# Shaping an antibody against LysW

The target is LysW, a small bacterial protein involved in lysine biosynthesis. The site combines exposed strands and their neighbouring loops with an acidic tail at the C-terminus.

Target sequence: MQVQNPNPMTQSVPSEQCPLCAQPVPGGNRIVGEVLSCDGCSAELEVVGINPLRLEEAPEVEEDWGE

Starting antibody Fv: VH: EVQLVQSGAEVKKPGSSVKVSCKASGGSSKLPSASWVRQAPGQGLEWMGVINAFIDDADYAQKFQGRVTITADESTSTAYMELSSLRSEDTAVYYCARLQKYGDIYYIAYWGQGTLVTVSS VL: NFMLTQPHSVSESPGKTVTISCTRSSGSFDSDNVQWYQQRPGSAPTTVIYRDNKRASGVPDRFSGSIDSSSNSASLTISGLKTEDEADYYCQSYDVSRNSMVFGGGTKLTVL

In silico complex, binder last:
């Protein structure tokens, strides 16, 4: 049995998992625009929505912003 | 690609107002929090205020309280800064900046190109 | 509230190392709360170091940031100096209690 959606595996993906490695993101008070470090893969994640919690990989500082 | 694109340079008379825009554009652009920072000729960076665009909540530097209004339109990824009762000492380059938040700390992830505002009679 | 104090100017020769200091006037720096910006003449600032010691995208590893708790200061260190490093450098920290950004006065780096 293979792993979750980044490797096209069949598995439930709730909105509070890391979008890169599926590590559960601990609960807590979150705000839109907050950056979190994933406990599983160290990726920097940005909160893009709440209720439900939505996470995306955070843009790197200065990367491709004027490209 | 994503950019912060500010409105063009302006020449204003004392006592008038100016409104500068700042749009995150290109691709899947987002502007969840923004700050405005100005720089008078030959001077350092001076913070003006910050806004969280999602909840439309702004905080201002005390020096500008009552003269500055910062607003945002989350649907167009655009922030605005309006400065009223302009004086010659308000001549400066006005920068917008996209913020990231880590814990309770905000830091600047990307700077706009700047908008020169010249106040002269 | 607090202020950040930087030397007005520093200079050093190509290939050498320079350190630019940023001293906080009261209270200790919070974790992850020092940023450094580079501004070349006629250009917008760019972020070079954020959250104490993280390099922004494309910044060479000869740029580094550090905190010295005993002197309540942050430092930007640039090794292997190049003439293109000649710029103004600003430190910045966030004042959580006032929801405000605090900038240092800036340091002009001359490479001679």
């Amino acid at each position: 049995m293979q792993v979750q959606n980044p490797n096209p595996m069949t598995q439930s993906v709730p909105s509070e998992q890391c979008p890169l490695c599926a590590q559960p993101v601990p609960g807590g008070n979150r705000i839109v625009g907050e950056v979190l470090s994933c406990d599983g893969c160290s990726a920097e994640l940005e909160v893009v929505g709440i209720n439900p919690l939505r996470l995306e990989e955070a843009p790197e500082v200065e990367e491709d912003w004027g490209e | 690609e994503v950019q912060l694109v500010q409105s063009g340079a302006e020449v204003k008379k004392p006592g008038s107002s100016v409104k500068v825009s700042c749009k995150a554009s290109g691709g899947s652009s987002k502007l969840p929090s923004a700050s405005w920072v100005r720089q008078a000729p030959g001077q350092g960076l001076e913070w003006m205020g910050v806004i969280n665009a999602f909840i439309d909540d702004a905080d201002y530097a005390q020096k500008f309280q009552g003269r500055v209004t910062i607003t945002a339109d989350e649907s167009t990824s655009t922030a605005y800064m309006e400065l009223s009762s302009l004086r010659s000492e308000d001549t400066a380059v006005y920068y917008c900046a996209r913020l990231q938040k880590y814990g309770d700390i905000y830091y600047i992830a990307y700077w706009g190109q700047g908008t020169l505002v010249t106040v002269s009679s | 509230n607090f202020m950040l104090t930087q030397p007005h100017s520093v200079s050093e020769s190509p290939g050498k190392t320079v350190t630019i200091s940023c001293t906080r006037s009261s209270g200790s720096f919070d974790s992850d709360n020092v940023q450094w910006y580079q501004q070349r003449p006629g250009s917008a600032p760019t972020t070079v170091i954020y959250r104490d010691n993280k390099r922004a995208s494309g910044v060479p590893d000869r740029f580094s940031g550090s905190i010295d708790s005993s002197s309540n200061s942050a430092s930007l260190t640039i090794s292997g100096l190049k003439t293109e490093d000649e710029a103004d450098y600003y430190c910045q920290s966030y004042d959580v209690s006032r929801n405000s950004m605090v900038f240092g006065g800036g340091t002009k780096l001359t490479v001679l």

Numbering runs sequentially along each chain. Antibody residues are labelled heavy or light, and all others belong to the target. Every structure and binding outcome here is a computer prediction, with nothing measured at the bench. Each round mutates the baseline, meaning the best design so far.

## CDR-H3 and the loops around it

Do heavy R98I and light A56Q together give better affinity than the starting design has? No, predicted affinity is far poorer. Heavy Arg98, at the base of CDR-H3, forms a salt bridge with target Glu46 and rests against Trp65, while light Ala56 in CDR-L2 touches Val61 and Glu62. Isoleucine removes a charge and glutamine needs more room, but the variant cannot be placed reliably, and neither mutation can be blamed alone.

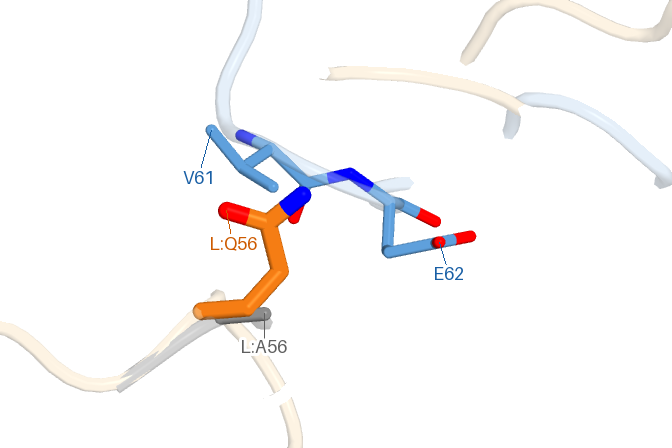
Light A56Q is overlaid on the earlier pose beside target Val61 and Glu62, with the old side chain gray, the new one orange and target residues blue. Only one of the repeated predictions is pictured each time, with dashes for its possible hydrogen bonds; the text follows the consensus of the predictions, so the two can differ.

Does heavy Q100K weaken binding? Yes, it is predicted to. Heavy Gln100 in CDR-H3 lies against target Val35 and hydrogen bonds to the backbone of Pro59. Lysine might seem suited to an acidic target, yet it yields no dependable pose, perhaps because its longer, charged side chain cannot reproduce that fit.

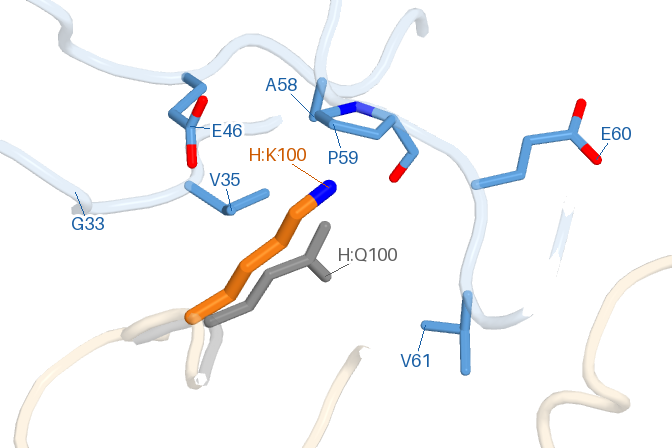
Heavy Q100K is overlaid on the earlier pose near target Val35, Glu46 and Pro59.

Do heavy F54V and heavy Y110W sacrifice binding strength? No, computed strength improves, and both enter the baseline. In CDR-H2, heavy Phe54 touches only target Val32, whereas the smaller valine also reaches Met9 and Ile31. In CDR-H3, tryptophan keeps the tyrosine's contact with target Glu62 and adds Glu63. A closer hydrophobic fit or a broader ring against the tail could explain the gain, and this round cannot separate them.

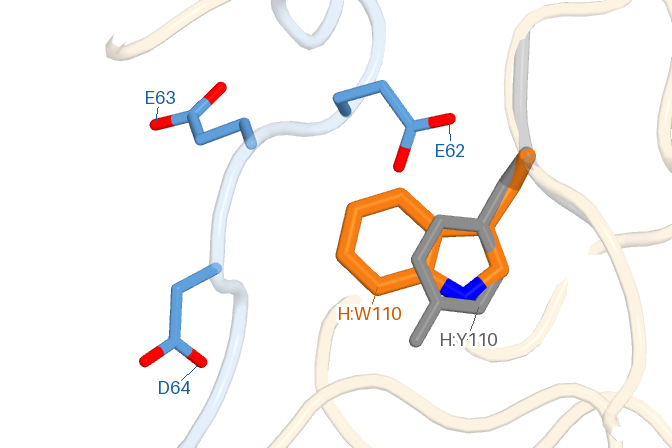
Heavy Y110W appears beside target Glu62, Glu63 and Asp64, with the old binder overlaid on the new pose.

Does the heavy K101F variant still hold onto the target as well as before? No, it holds less well in the prediction. Heavy Lys101 in CDR-H3 touches target Ile31 and pairs backbone to backbone with Val35. Phenylalanine keeps both interactions and adds Gly33 and Glu34, but the pose moves and heavy Trp110 loses target Glu63. Making room for the ring may compromise the fit elsewhere.

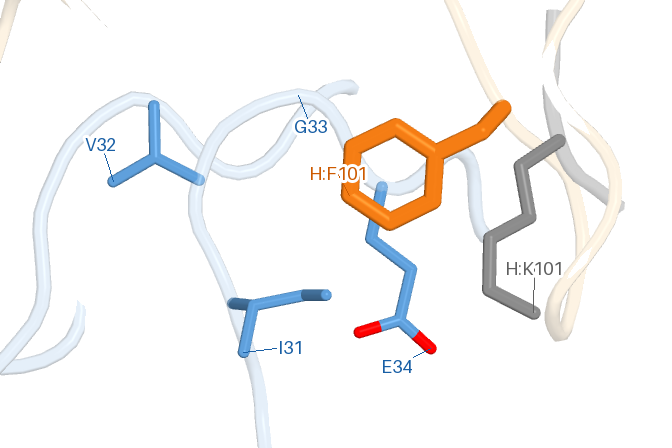
Heavy K101F is shown with target Ile31, Val32, Gly33 and Glu34.

If heavy R98F were adopted, would it be worth keeping? No, predicted binding declines sharply. In this baseline, heavy Arg98 contacts target Trp65, although the earlier salt bridge is not seen. Phenylalanine could in principle stack on tryptophan, but no trustworthy pose emerges. Arginine's flexible reach or its positive charge may matter beside this acidic surface.

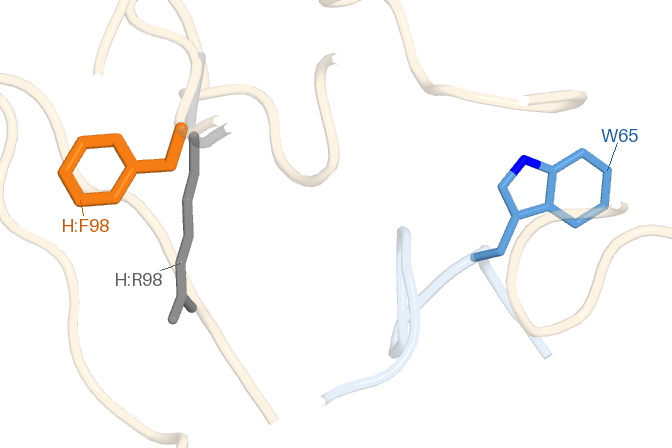
Heavy R98F is shown beside target Trp65.

## The target's tail and the patch around Val32

Do heavy A109L and light A56P give better affinity than the baseline has? No, modelled affinity is much poorer. Both alanines touch target Val61 and engage Glu62, heavy Ala109 through a backbone hydrogen bond and light Ala56 through packing. Their replacements keep only Val61, and in the altered pose heavy Gln100 loses its bond to target Pro59. Leucine's bulk, proline's rigid ring or both may displace the tail.

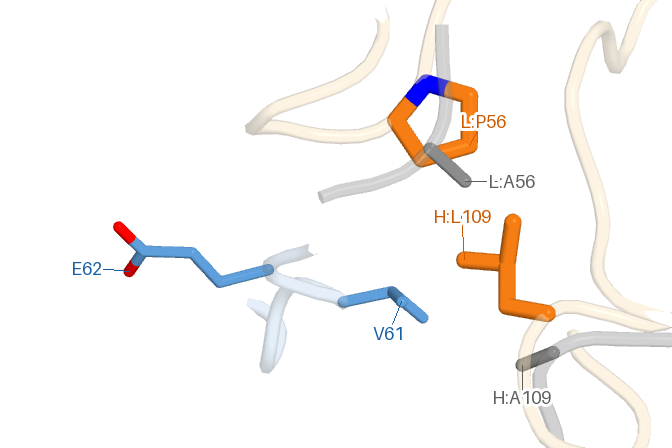
Heavy A109L and light A56P are shown with target Val61 and Glu62.

Does heavy P32L weaken binding? No, predicted binding looks about the same, and the baseline keeps proline. Heavy Pro32 in CDR-H1 touches target Gly33, and leucine extends that to Val32, Glu46 and Val48. Heavy Lys30 also gains a salt bridge to target Glu56. However, heavy Val54 loses target Met9 and Ile31, and heavy Tyr102 loses target Val35, so gains and losses plausibly cancel.

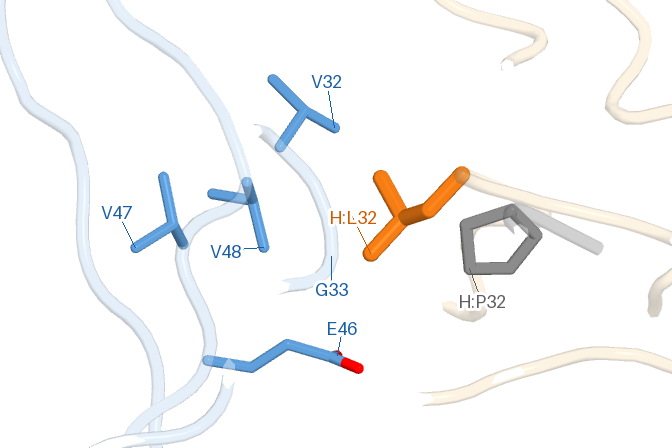
Heavy P32L is shown near target Val32, Gly33, Glu46 and Val48.

Do heavy I55E and the reversion heavy W110Y sacrifice binding strength? Yes, computed strength falls. Heavy Ile55 in CDR-H2 only grazes target Asn7, Thr10 and Ile31. Glutamate grazes just Ile31, and neighbouring heavy Val54 loses target Met9 and Ile31. The restored tyrosine keeps target Glu62 but trades Glu63 for a hydrogen bond to the Glu60 backbone. The cost could come from a charge beside a hydrophobic patch, from the smaller ring, or from both.

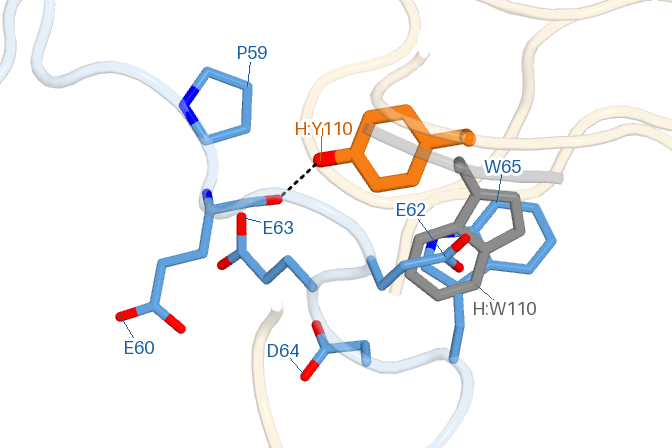
Heavy W110Y is shown along the target's tail, including Glu60, Glu62 and Glu63.

Does the heavy Y107G variant hold onto the target as well as before? No, its predicted hold is far weaker. Heavy Tyr107 in CDR-H3 leans on target Val61, while glycine makes no lasting contact. The pose changes, with losses that include the bond from heavy Gln100 to target Pro59. Removing the ring probably takes away a support for the tail, and glycine may also loosen the loop.

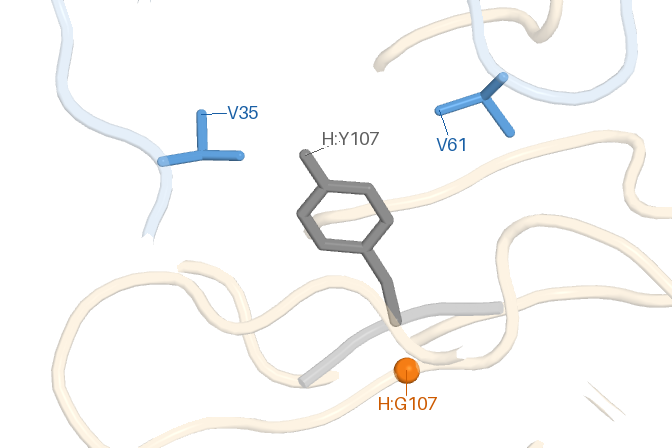
Heavy Y107G is shown with target Val35 and Val61.

Would heavy V54I be worth keeping for binding purposes? Not especially, since modelled binding barely changes, and valine stays. Both side chains touch target Met9, Ile31 and Val32. The patch seems to accept either branched hydrophobic residue, with no evident reward for the extra carbon.

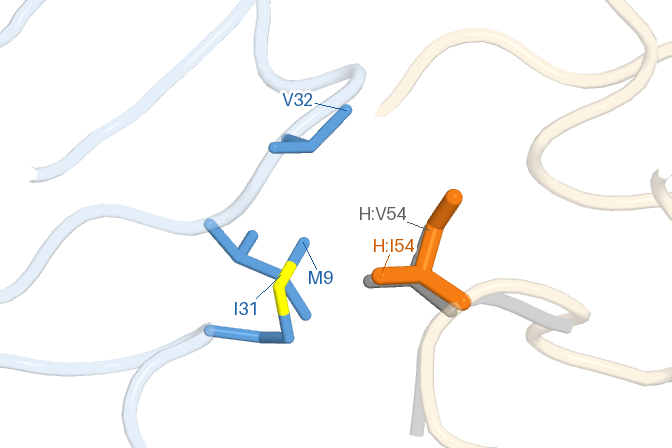
Heavy V54I is shown against target Met9, Ile31 and Val32.

## CDR-H3 between strand and tail

Does heavy Q100I give better affinity than the baseline has? No, affinity is expected to be poorer. Isoleucine preserves the contact with target Val35, but its side chain cannot hydrogen bond to Pro59. Heavy Ala109 also loses target Val61, although heavy Tyr102 gains target Leu36. Together with the lysine result, this suggests that glutamine's neutral amide is well suited to linking strand and tail.

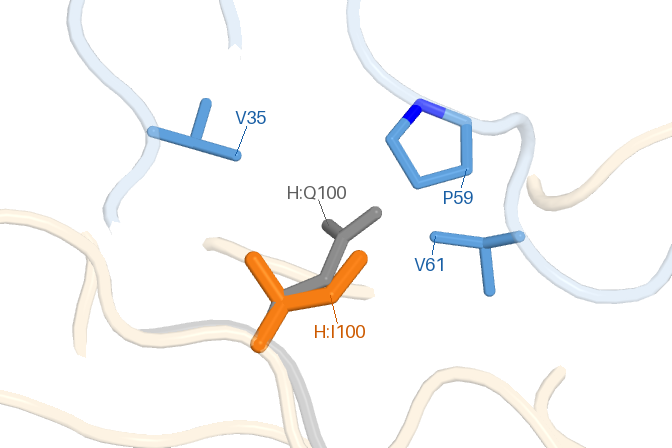
Heavy Q100I is shown with target Val35, Pro59 and Val61.

Does heavy Y107W weaken binding? Yes, severely, according to the prediction. Tyrosine sits against target Val61, but the tryptophan variant has no reliable pose from which to read contacts. Since glycine also fares badly, this position may need a ring of about tyrosine's size and shape.

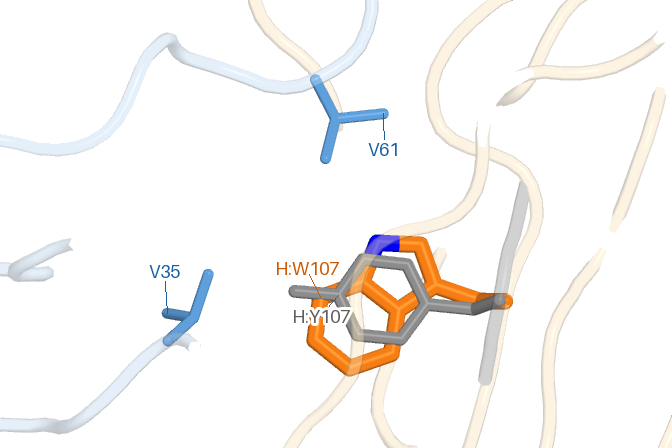
Heavy Y107W is overlaid on the earlier pose near target Val35 and Val61.

## The strand edge at target Gly33

Does heavy S33I sacrifice binding strength? No, predicted strength improves greatly, and the mutation joins the baseline. Heavy Ser33 in CDR-H1 has no consistent partner, whereas isoleucine settles against target Gly33. Heavy Lys101 gains a backbone hydrogen bond to that glycine and a contact with Glu34, and heavy Pro32 gains target Val32.

Glycine leaves its backbone exposed, so a hydrophobic neighbour may cover it and steady the pairing with CDR-H3. The improvement comes even though heavy Val54 loses target Ile31 and heavy Trp110 loses its packing against target Glu63.

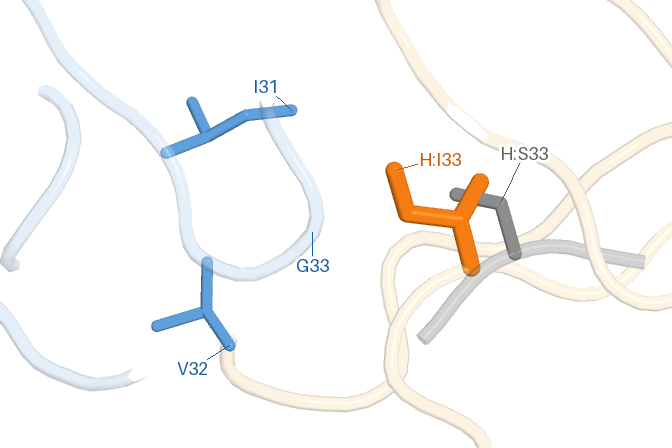
Heavy S33I is shown beside target Ile31, Val32 and Gly33.

Does heavy K101F, made on this new baseline, hold onto the target as well as lysine does? No, its computed hold is far weaker. Both residues touch target Ile31 and Glu34 and pair with the backbones of Gly33 and Val35, so the local contacts do not explain the drop. The pose moves again, however, and heavy Pro32 and heavy Ile33 both lose target Gly33. The ring may disrupt the arrangement gained in the previous round.

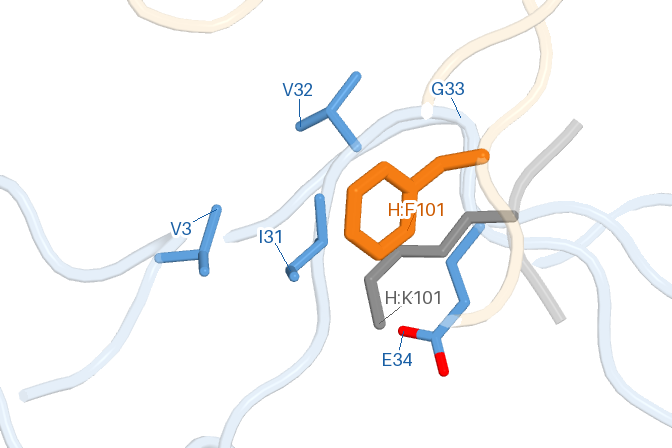
Heavy K101F is shown with target Val3 and Ile31 through Glu34.

If heavy P32M were adopted, would it be worth keeping? No, predicted binding declines. Methionine retains proline's contacts with target Val32 and Gly33 and adds Val48. Elsewhere, heavy Tyr102 loses a hydrogen bond to target Ser37, and heavy Lys30 comes close to target Arg54, another positive charge. As with leucine, a longer reach seems to bring costs nearby, and here they may outweigh the benefit.

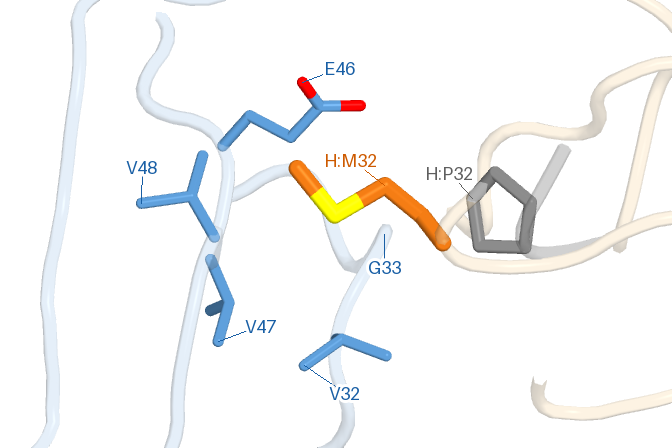
Heavy P32M is shown near target Val32, Gly33 and Val48.

## CDR-L2 beside the tail

Does light A56T give better affinity than the baseline has? No, modelled affinity is far poorer. Threonine touches target Val61 and Glu62 just as alanine does, but the complex rearranges. Despite some new contacts, hydrogen bonds are lost from heavy Gln100 to target Pro59, heavy Tyr102 to target Ser37, and heavy Ala109 to target Glu62. This single mutation suggests there is little spare room here, which fits the paired rounds with glutamine and proline.

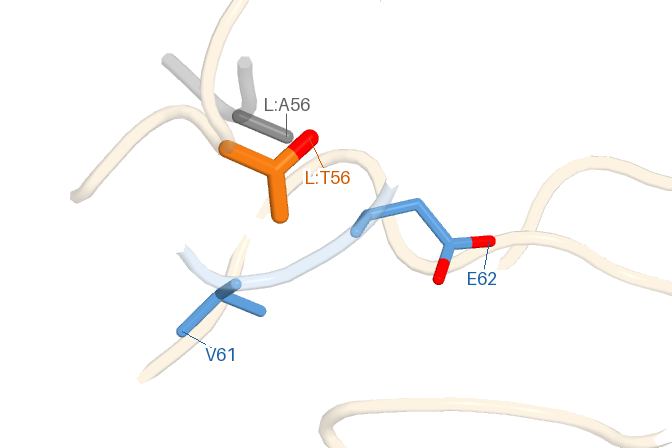
Light A56T is shown beside target Val61 and Glu62.

## The interface as a whole

The best design carries heavy S33I, heavy F54V and heavy Y110W, with the light chain unchanged. It is predicted to bind far better than the start, and its interface is modelled with confidence.

Final sequence: VH: EVQLVQSGAEVKKPGSSVKVSCKASGGSSKLPIASWVRQAPGQGLEWMGVINAVIDDADYAQKFQGRVTITADESTSTAYMELSSLRSEDTAVYYCARLQKYGDIYYIAWWGQGTLVTVSS VL: NFMLTQPHSVSESPGKTVTISCTRSSGSFDSDNVQWYQQRPGSAPTTVIYRDNKRASGVPDRFSGSIDSSSNSASLTISGLKTEDEADYYCQSYDVSRNSMVFGGGTKLTVL

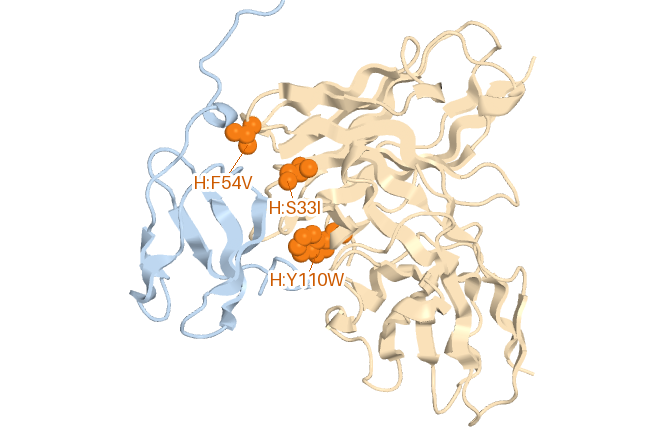
The whole final complex shows the target in pale blue and the binder in pale orange, with side chains that differ from the start as orange spheres.

Along the target's strand edge, the predictions favor backbone pairing flanked by branched hydrophobic side chains. Isoleucine at heavy 33, against target Gly33, is the clearest single gain. Heavy 101 pairs with target Gly33 and Val35 and does better as lysine than as phenylalanine. Valine or isoleucine suits heavy 54 beside target Val32, and proline or leucine suits heavy 32.

Along the tail, they favor arginine at heavy 98 near target Glu46 and Trp65, glutamine at heavy 100 for the Pro59 backbone, and tyrosine at heavy 107 against Val61. Light 56 does best as a small alanine. Alanine at heavy 109 and tryptophan at heavy 110 also look preferable, though both are tested only alongside other mutations.

The predictions discourage crowding the tail near target Val61, trading the charge at heavy 98 or the amide at heavy 100 for a hydrophobic group, and adding local contacts at the expense of the hydrogen bonds that align the antibody with strand and tail.